How can a small protein hold on to a helical surface where greasy side chains lie right beside charged ones? It has to cover leucine, isoleucine, methionine and phenylalanine while leaving the neighbouring arginines, histidines and aspartate either partnered or in water. That is the problem posed by this site on a PhoU domain-containing protein from Archaeoglobi.

The target sequence is: MKFVDEEIRKIEEEVLRLHEVAKEATKLLFRSMRGDKTVIREILKLEELSDELEVKIHDDCAHFIMRFHPVAKNLRFALGIFRISSAYERIVDLALEISLYDCKFRERIFGAEEPLMAMFETLEKAFGELKIPTESMIGLDDIIDGIYIEGLEEVERDFRCVDEVLAIRHIERIGDLLCKIATRLVYIKEGKWVWIK

The starting binder, an 80-residue miniprotein that meets the site with two helices, is: MSEKVKEALKKIQEKFKELFGELAEVLEELDEIRDSGDKSEESKEKSEELYKELKKLFDALEDLADEEERILAEEEEKKQ

The predicted pose of the binder on its target:
């Protein structure tokens, strides 16, 4: 049994925990936007956990490099996971930011919930697969990009609050970060950059 | 493989060893703070500085890994 494979599995489990934290925070942000402000306390706990997990994963990636002096795929693993963990933590930060907004949101922005959840589910499956379904991620991000563009047009015609503009932009950013995670997974597995966005 | 490509790959490996040495130094300092149990504000600020340096080292490692992959990909294309 290779000690390298044991450490890789440990780090992968840590990343999956962070993925679940970001997914849950994203679910709860839409509940907060619908007016359920009781979930903000839970999102705050998820944000604290995401910070802790990110630091733990960064530390483990660095120790992995020092312990094993990896090359090729194993080096790409440590480098890619380092970035993926930061992207997930940023998603949780954005979810917390939106959850604190006090604004009546138009219906269009809630249409982003389903494609965002599908992106999380697509990535979740990809951690166990050799291939990343890049076309699926692109298609889902296109839906979110459309919501972003049309949402901004609605705000231009009938401005109501700054927080609505910020929420539209942050939700598009969450989709963008999920696509960047998918790009990093391709980098780890194949050693090349595929433009997903 | 041309002599220029061999020389470039050798320089890349030397740079990896240098960056690994710098990473080892940062990790030793972080581990010392963690093992000490020191939770003072001064210790927390030092950890933040070391963490920022860790992030910079990962940026440099990524750039170097990308350069190496680019060279290797070009060599593989020439064989086809």
């Amino acid at each position: 049994m290779k000690f390298v494979d044991e450490e890789i599995r440990k780090i992968e489990e840590e990343v999956l925990r962070l993925h679940e934290v970001a997914k849950e925070a994203t679910k709860l942000l839409f509940r907060s936007m619908r007016g359920d402000k009781t979930v903000i306390r839970e999102i705050l706990k998820l944000e604290e956990l995401s910070d802790e997990l990110e630091v733990k994963i960064h530390d483990d990636c660095a120790h992995f490099i020092m312990r094993f002096h990896p090359v090729a795929k194993n080096l790409r693993f440590a480098l890619g996971i380092f970035r993926i963990s930061s992207a997930y933590e940023r998603i949780v930060d954005l979810a917390l930011e939106i959850s604190l907004y006090d604004c009546k949101f138009r219906e269009r922005i809630f249409g982003a919930e389903e494609p965002l959840m599908a992106m999380f589910e697509t990535l979740e499956k990809a951690f166990g697969e050799l291939k990343i379904p890049t076309e699926s991620m692109i298609g889902l991000d296109d839906i979110i990009d459309g919501i972003y563009i049309e949402g901004l047009e609605e705000v231009e015609r009938d401005f109501r609050c700054v927080d609505e503009v910020l929420a539209i932009r942050h939700i598009e950013r969450i989709g963008d970060l999920l696509c960047k995670i998918a790009t990093r997974l391709v980098y780890i597995k194949e050693g090349k950059w595929v433009w997903i966005k | 493989m041309s002599e220029k490509v061999k020389e470039a790959l050798k320089k890349i490996q030397e740079k990896f060893k240098e960056l690994f040495g710098e990473l080892a130094e940062v990790l030793e300092e972080l581990d010392e703070i963690r093992d000490s149990g020191d939770k003072s504000e001064e210790s927390k600020e030092k950890s933040e500085e070391l963490y920022k340096e860790l992030k910079k080292l990962f940026d440099a490692l990524e750039d170097l890994a990308d350069e190496e992959e680019r060279i290797l990909a070009e060599e593989e294309e020439k064989k086809q």

The structures here are computed, and every effect on binding comes from a calculation, not from an experiment. Each step makes one or two substitutions in the template, the best design so far. Residues belong to the binder unless marked as the target's.

What does A24→F, in the first helix, do? It is predicted to weaken binding greatly. Alanine packs against target M66, whereas the phenylalanine variant has no reliable pose. A rigid ring may not fit where the methyl group sits.

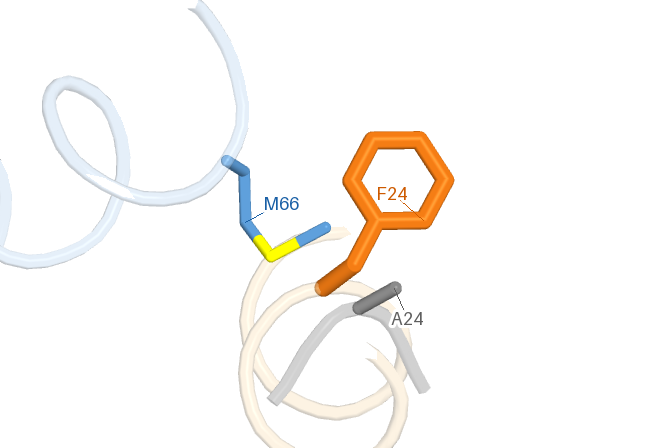
A24→F overlaid on the template's pose near target M66, with the old side chain gray, the new one orange and target residues blue. Dashes in these pictures mark polar contacts in a single prediction; the text follows the consensus of the predictions, so the two can differ.

How do F16→Y and F20→H fare together in that helix? The pair is predicted to strengthen binding and becomes the template. Y16 lies against target L75, as phenylalanine did. H20 gives up packing on target I65 but stays against target H69 and adds a hydrogen bond to it, while Y51 loses touch with target H58. A polar ring plausibly suits a histidine neighbour, though neither substitution is tested alone.

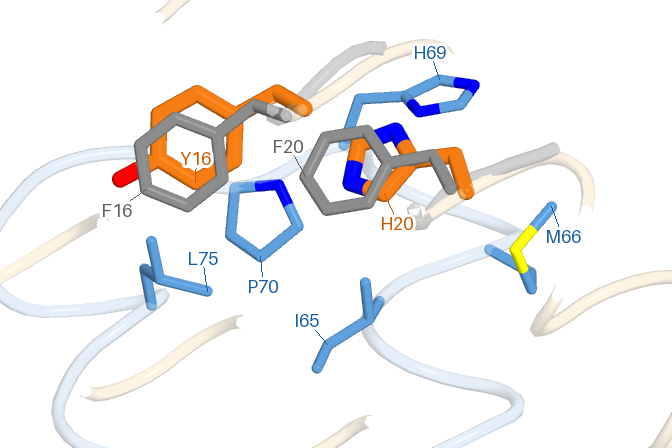
F20→H and F16→Y with target I65, M66, H69, P70 and L75.

What follows from D31→F and E62→D, one in each helix? Predicted binding falls sharply. In the template, D31 hydrogen-bonds to target H63, and E62 pairs with target R184 and rests on target W193. The variant cannot be placed confidently. Removing one carboxylate and shortening the reach of another could each be responsible.

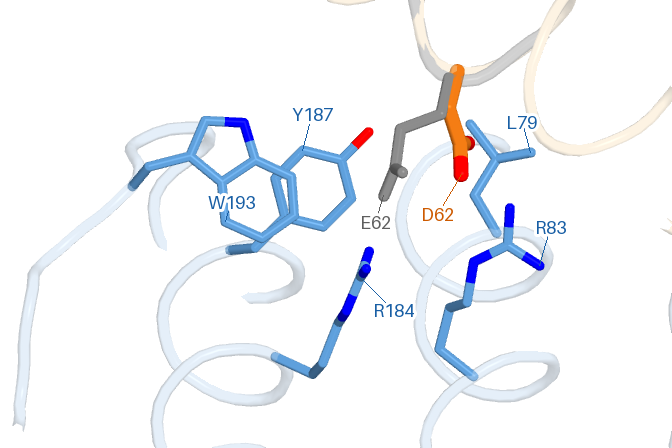
E62→D overlaid on the template's pose, with target L79, R83, R184, Y187 and W193.

What about Y16→R on its own? This is predicted to weaken binding greatly. Tyrosine packs on target L75, which arginine only grazes. A flexible, charged chain is probably a poor replacement for a ring beside leucine.

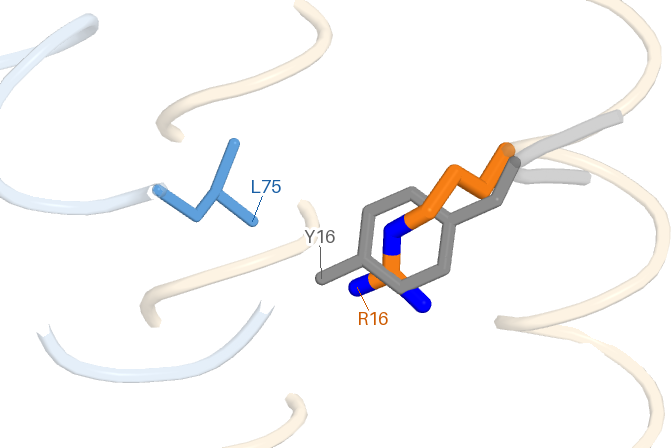
Y16→R beside target L75.

Suppose L27→A in the first helix joins Y51→W in the second? Much weaker binding is predicted. Leucine covers target A62, H63 and M66, but alanine hardly reaches the last two. Tryptophan extends the contact at 51 from target V55 to target H58 and D59 as well, so more contact in one place does not ensure a better design. Either substitution could carry the cost.

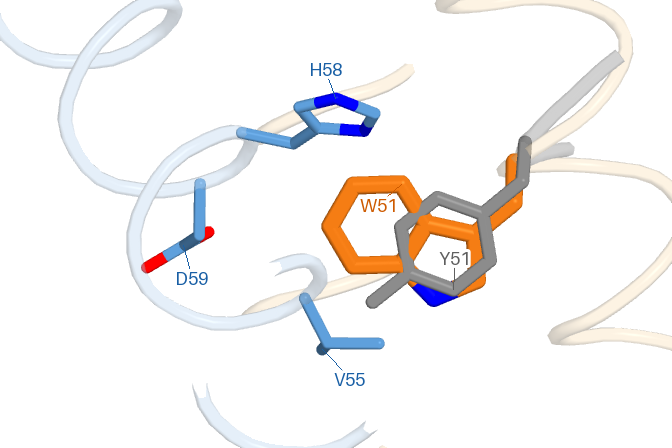
Y51→W with target V55, H58 and D59.

How does the first helix take R34→Y? The prediction is a steep loss of binding. Arginine forms a salt bridge with target D59, which neutral tyrosine cannot do, and no dependable pose emerges. Both the missing charge and the added ring are possible causes.

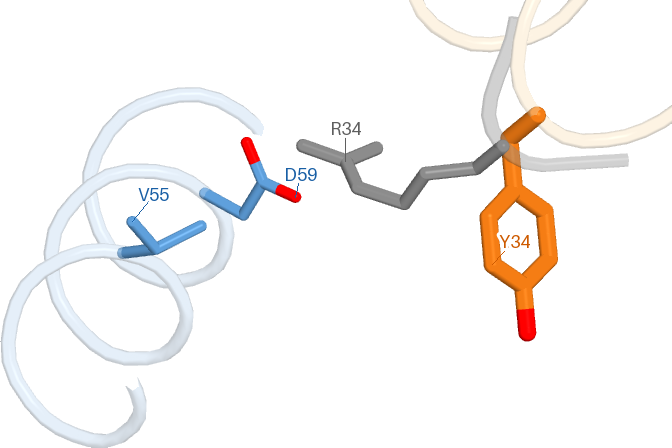
R34→Y with target V55 and D59.

And L27→T with A73→Q, in the second helix? Predicted binding is about unchanged, so the template stays. Threonine only brushes target A62, H63 and M66, and neither residue at 73 makes a lasting contact. Y51 regains target H58 while E69 loses its salt bridge to target R76. Close leucine packing at 27 seems dispensable here.

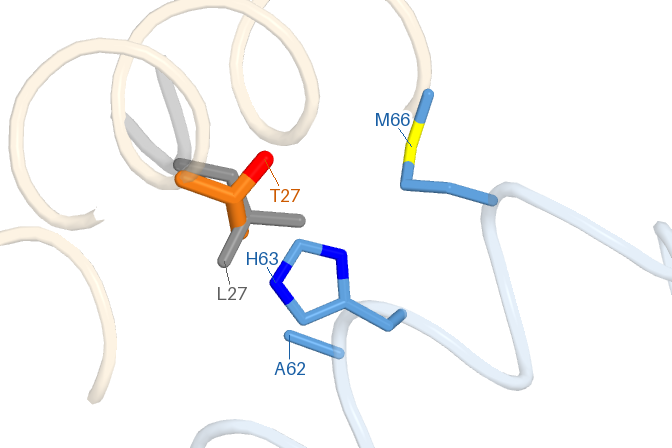
L27→T with target A62, H63 and M66.

What happens with A24→T? It is predicted to strengthen binding, and threonine enters the template. Like alanine, it packs on target M66, but its neighbours shift: H20 gains hydrogen bonds to the backbone of target I65 and M66, and L23 moves from target M66 to target A62. Y16 and L61 lose their packing on target L75 and L79, respectively. The benefit may come from a slight reseating of the helix.

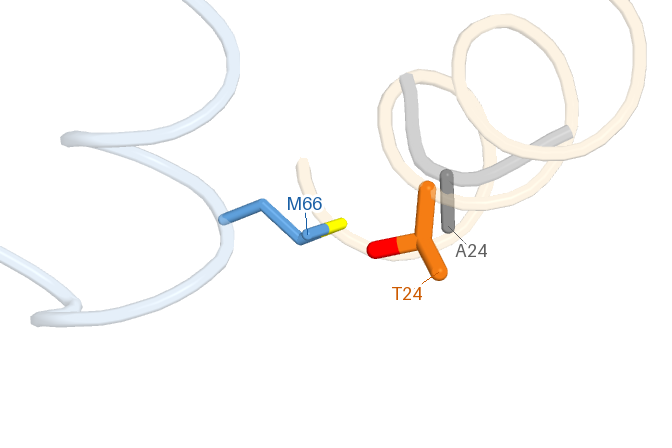
A24→T beside target M66.

Where do Y51→R and A65→L, both in the second helix, lead? Stronger binding is predicted, and both are carried forward. Position 51 trades a hydrogen bond and packing with target H58 for a salt bridge to target D59, which R34 releases and the like-charged D31 no longer crowds. Alanine at 65 scarcely reaches target L75, L79 and Y187, whereas leucine packs on target L75, R76 and L79.

Elsewhere, Y16 gains a hydrogen bond to the backbone of target P70, L23 recovers target M66, and L61 recovers target L79. Charge pairing and fuller hydrophobic cover could both help, but their shares cannot be separated.

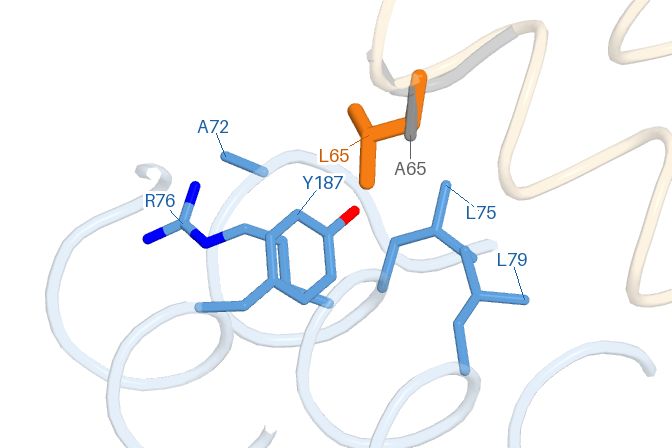
A65→L with target A72, L75, R76, L79 and Y187.

What comes of Y16→V with E62→A? The two are predicted to weaken binding severely. Valine loses the hydrogen bond to target P70 and finds no stable partner. Alanine gives up salt bridges to target R83 and R184, and H20 also lets go of target M66. With both helices losing polar contacts, the blame cannot be assigned.

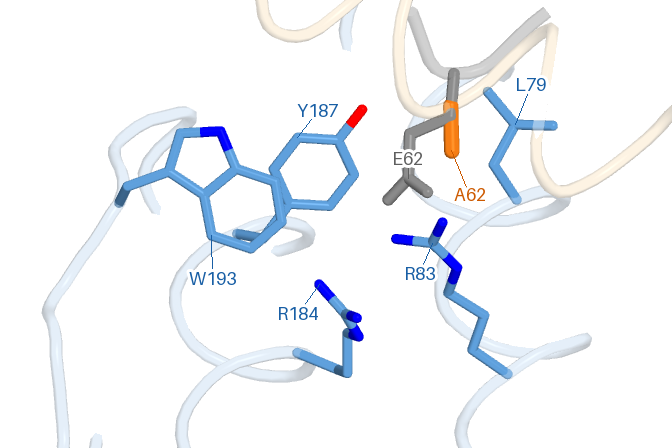
E62→A with target L79, R83, R184, Y187 and W193.

How about L23→R and D31→N in the first helix? Computed binding drops a long way, and the pose becomes uncertain. L23 sits among target A62, I65 and M66, a nonpolar setting likely to resist a charge. Asparagine could in principle keep D31's hydrogen bond to target H63, but its effect is not isolated.

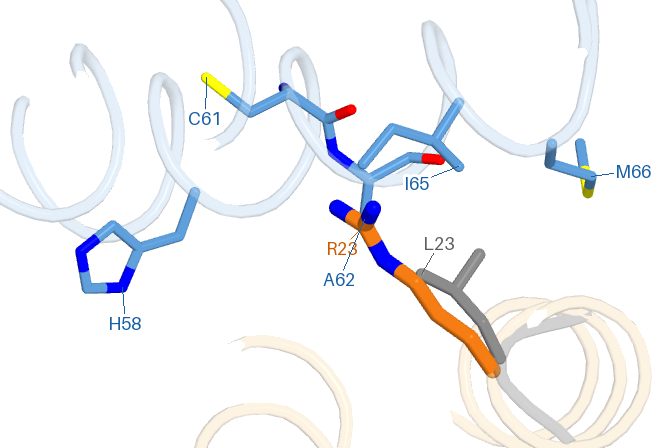
L23→R overlaid on the template's pose, with target H58, C61, A62, I65 and M66.

What if the binder's own D59→A accompanies A73→Q? Little change in binding is predicted, and neither is kept. The salt bridge to target R83 goes, as does D66's hydrogen bond to target W193, while position 73 still has no steady partner. That bridge may be expendable because E62 also pairs with the same arginine in the template.

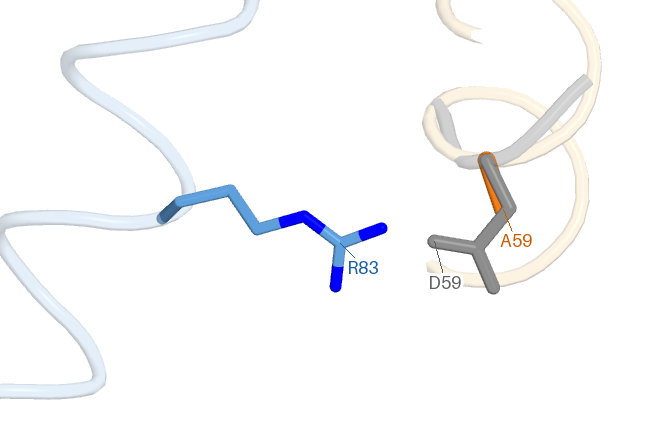
Binder D59→A beside target R83.

What is the effect of K17→N with L27→T? Predicted binding holds roughly level, leaving the template as it is. Asparagine hydrogen-bonds to target H69, where lysine had no regular contact. Threonine keeps target H63 and M66 but loses target A62. Y16 adds packing on target H69 and L75, and D31 on target H63, yet these extra contacts bring no net gain.

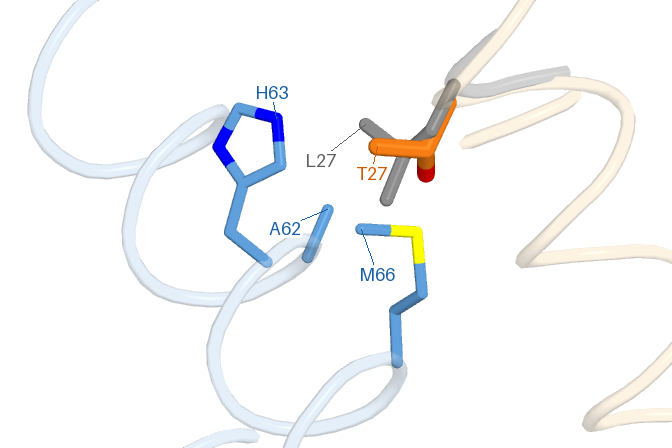
L27→T with target A62, H63 and M66.

How do T24→M and D66→I, one per helix, compare? They are predicted to leave binding much the same and are not retained. Methionine still packs on target M66, so position 24 can take a long side chain, perhaps because this one bends. Isoleucine replaces a hydrogen bond to target W193 with packing. Y16, E62 and E69 gain packing, possibly offsetting the backbone hydrogen bonds lost from Y16 to target P70 and from H20 to target I65.

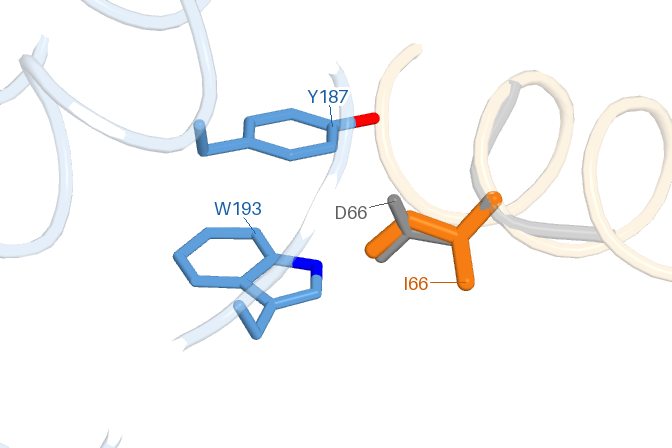
D66→I with target Y187 and W193.

What do two methionines, L27→M and L54→M, bring? The predicted effect on binding is negligible, and the leucines stay. M27 keeps leucine's partners and adds target D59. M54 holds target F82 while exchanging target A62 for target H58, and L23 slips off target M66. Similar size and greasiness probably make these even trades.

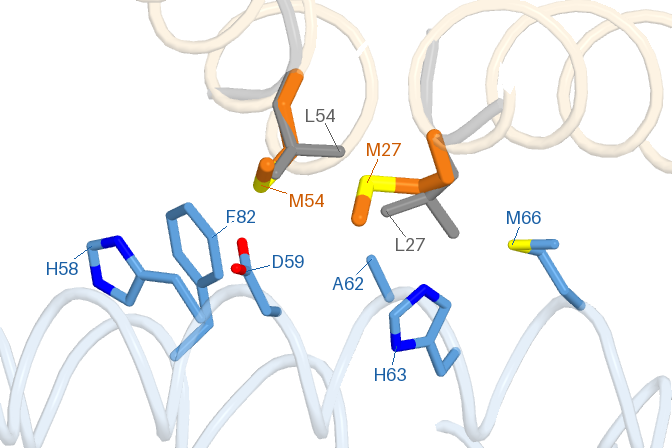
L27→M and L54→M with target H58, D59, A62, H63, M66 and F82.

And K55→M, in the second helix? Binding is predicted to stay about where it is, so lysine remains. Both residues pack on target F82, and methionine removes a positive charge near target R83. That repulsion apparently costs little, perhaps because the lysine tip can stay in water.

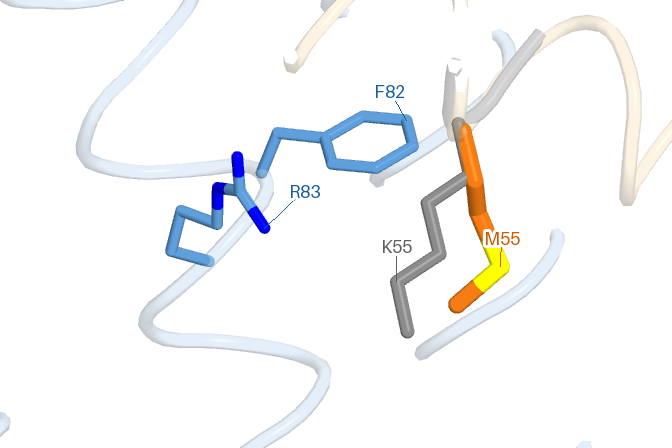
K55→M with target F82 and R83.

What results from Y16→P with binder D59→E? A large weakening of binding is predicted. Proline loses the hydrogen bond to target P70 and may distort the first helix. Glutamate keeps its charge but no longer forms the salt bridge to target R83. Since alanine at 59 is tolerated without that bridge, proline is the likelier culprit, though this is an inference.

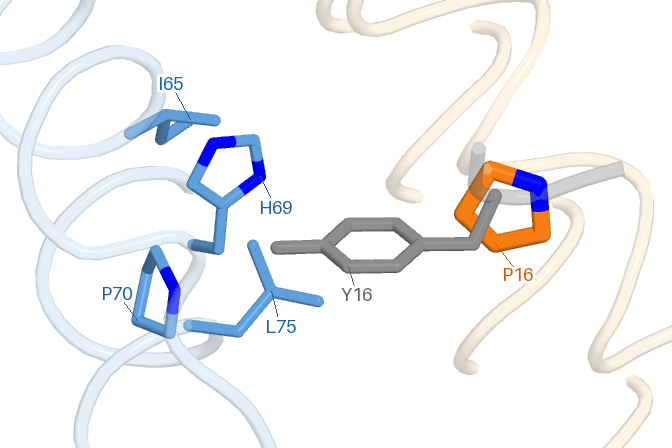
Y16→P with target I65, H69, P70 and L75.

What does F58→L do in the second helix? It is predicted to weaken binding markedly. Phenylalanine spans target C61, A62, I65, L79 and F82, while leucine reaches only the last two. L61 picks up target I65, but L23 and L54 both lose packing. The broad ring appears to fill a space that leucine cannot.

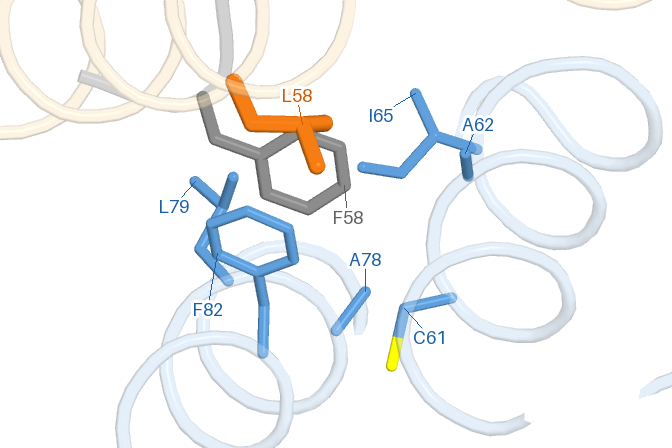
F58→L with target C61, A62, I65, A78, L79 and F82.

The best design overall carries F16→Y, F20→H, A24→T, Y51→R and A65→L. It has a confidently modelled interface and is predicted to bind far more strongly than the starting design.

Its sequence is: MSEKVKEALKKIQEKYKELHGELTEVLEELDEIRDSGDKSEESKEKSEELRKELKKLFDALEDLLDEEERILAEEEEKKQ

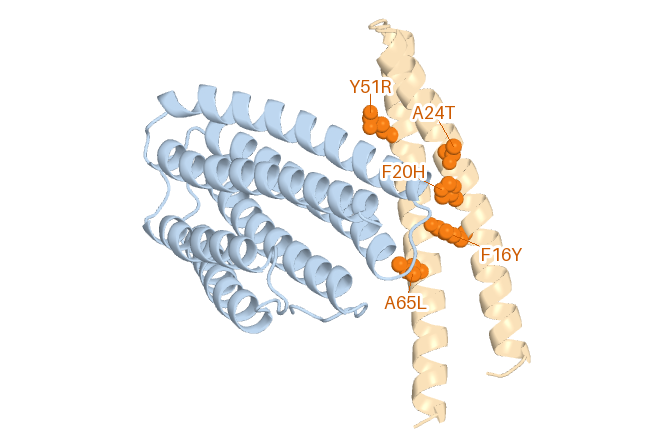
The final complex, with the target pale blue, the binder pale orange and side chains that differ from the start as orange spheres.

So what does this target want? The predictions favor a hydrophobic centre, with phenylalanine at 58 and leucines at 23, 54, 61 and 65 covering target A62, I65, M66, L75, L79 and F82. Toward the target loop holding H69 and P70, they favor rings that can hydrogen-bond, tyrosine at 16 and histidine at 20. Threonine is preferred to alanine at 24, while 27 accepts leucine, methionine or threonine.

Around that centre, they favor arginine within reach of target D59, glutamate at 62 facing target R83 and R184, and aspartate at 31 beside target H63, although the evidence for the two acids comes only from paired substitutions. Positions 17, 55, 66 and 73 appear more forgiving, as does the binder's 59.

The predictions argue against phenylalanine at 24, leucine at 58, arginine at 16, and tyrosine at 34 while that position supplies the salt bridge. Less certainly, they also caution against valine or proline at 16, a charge at 23, and the combination of alanine at 27 with tryptophan at 51.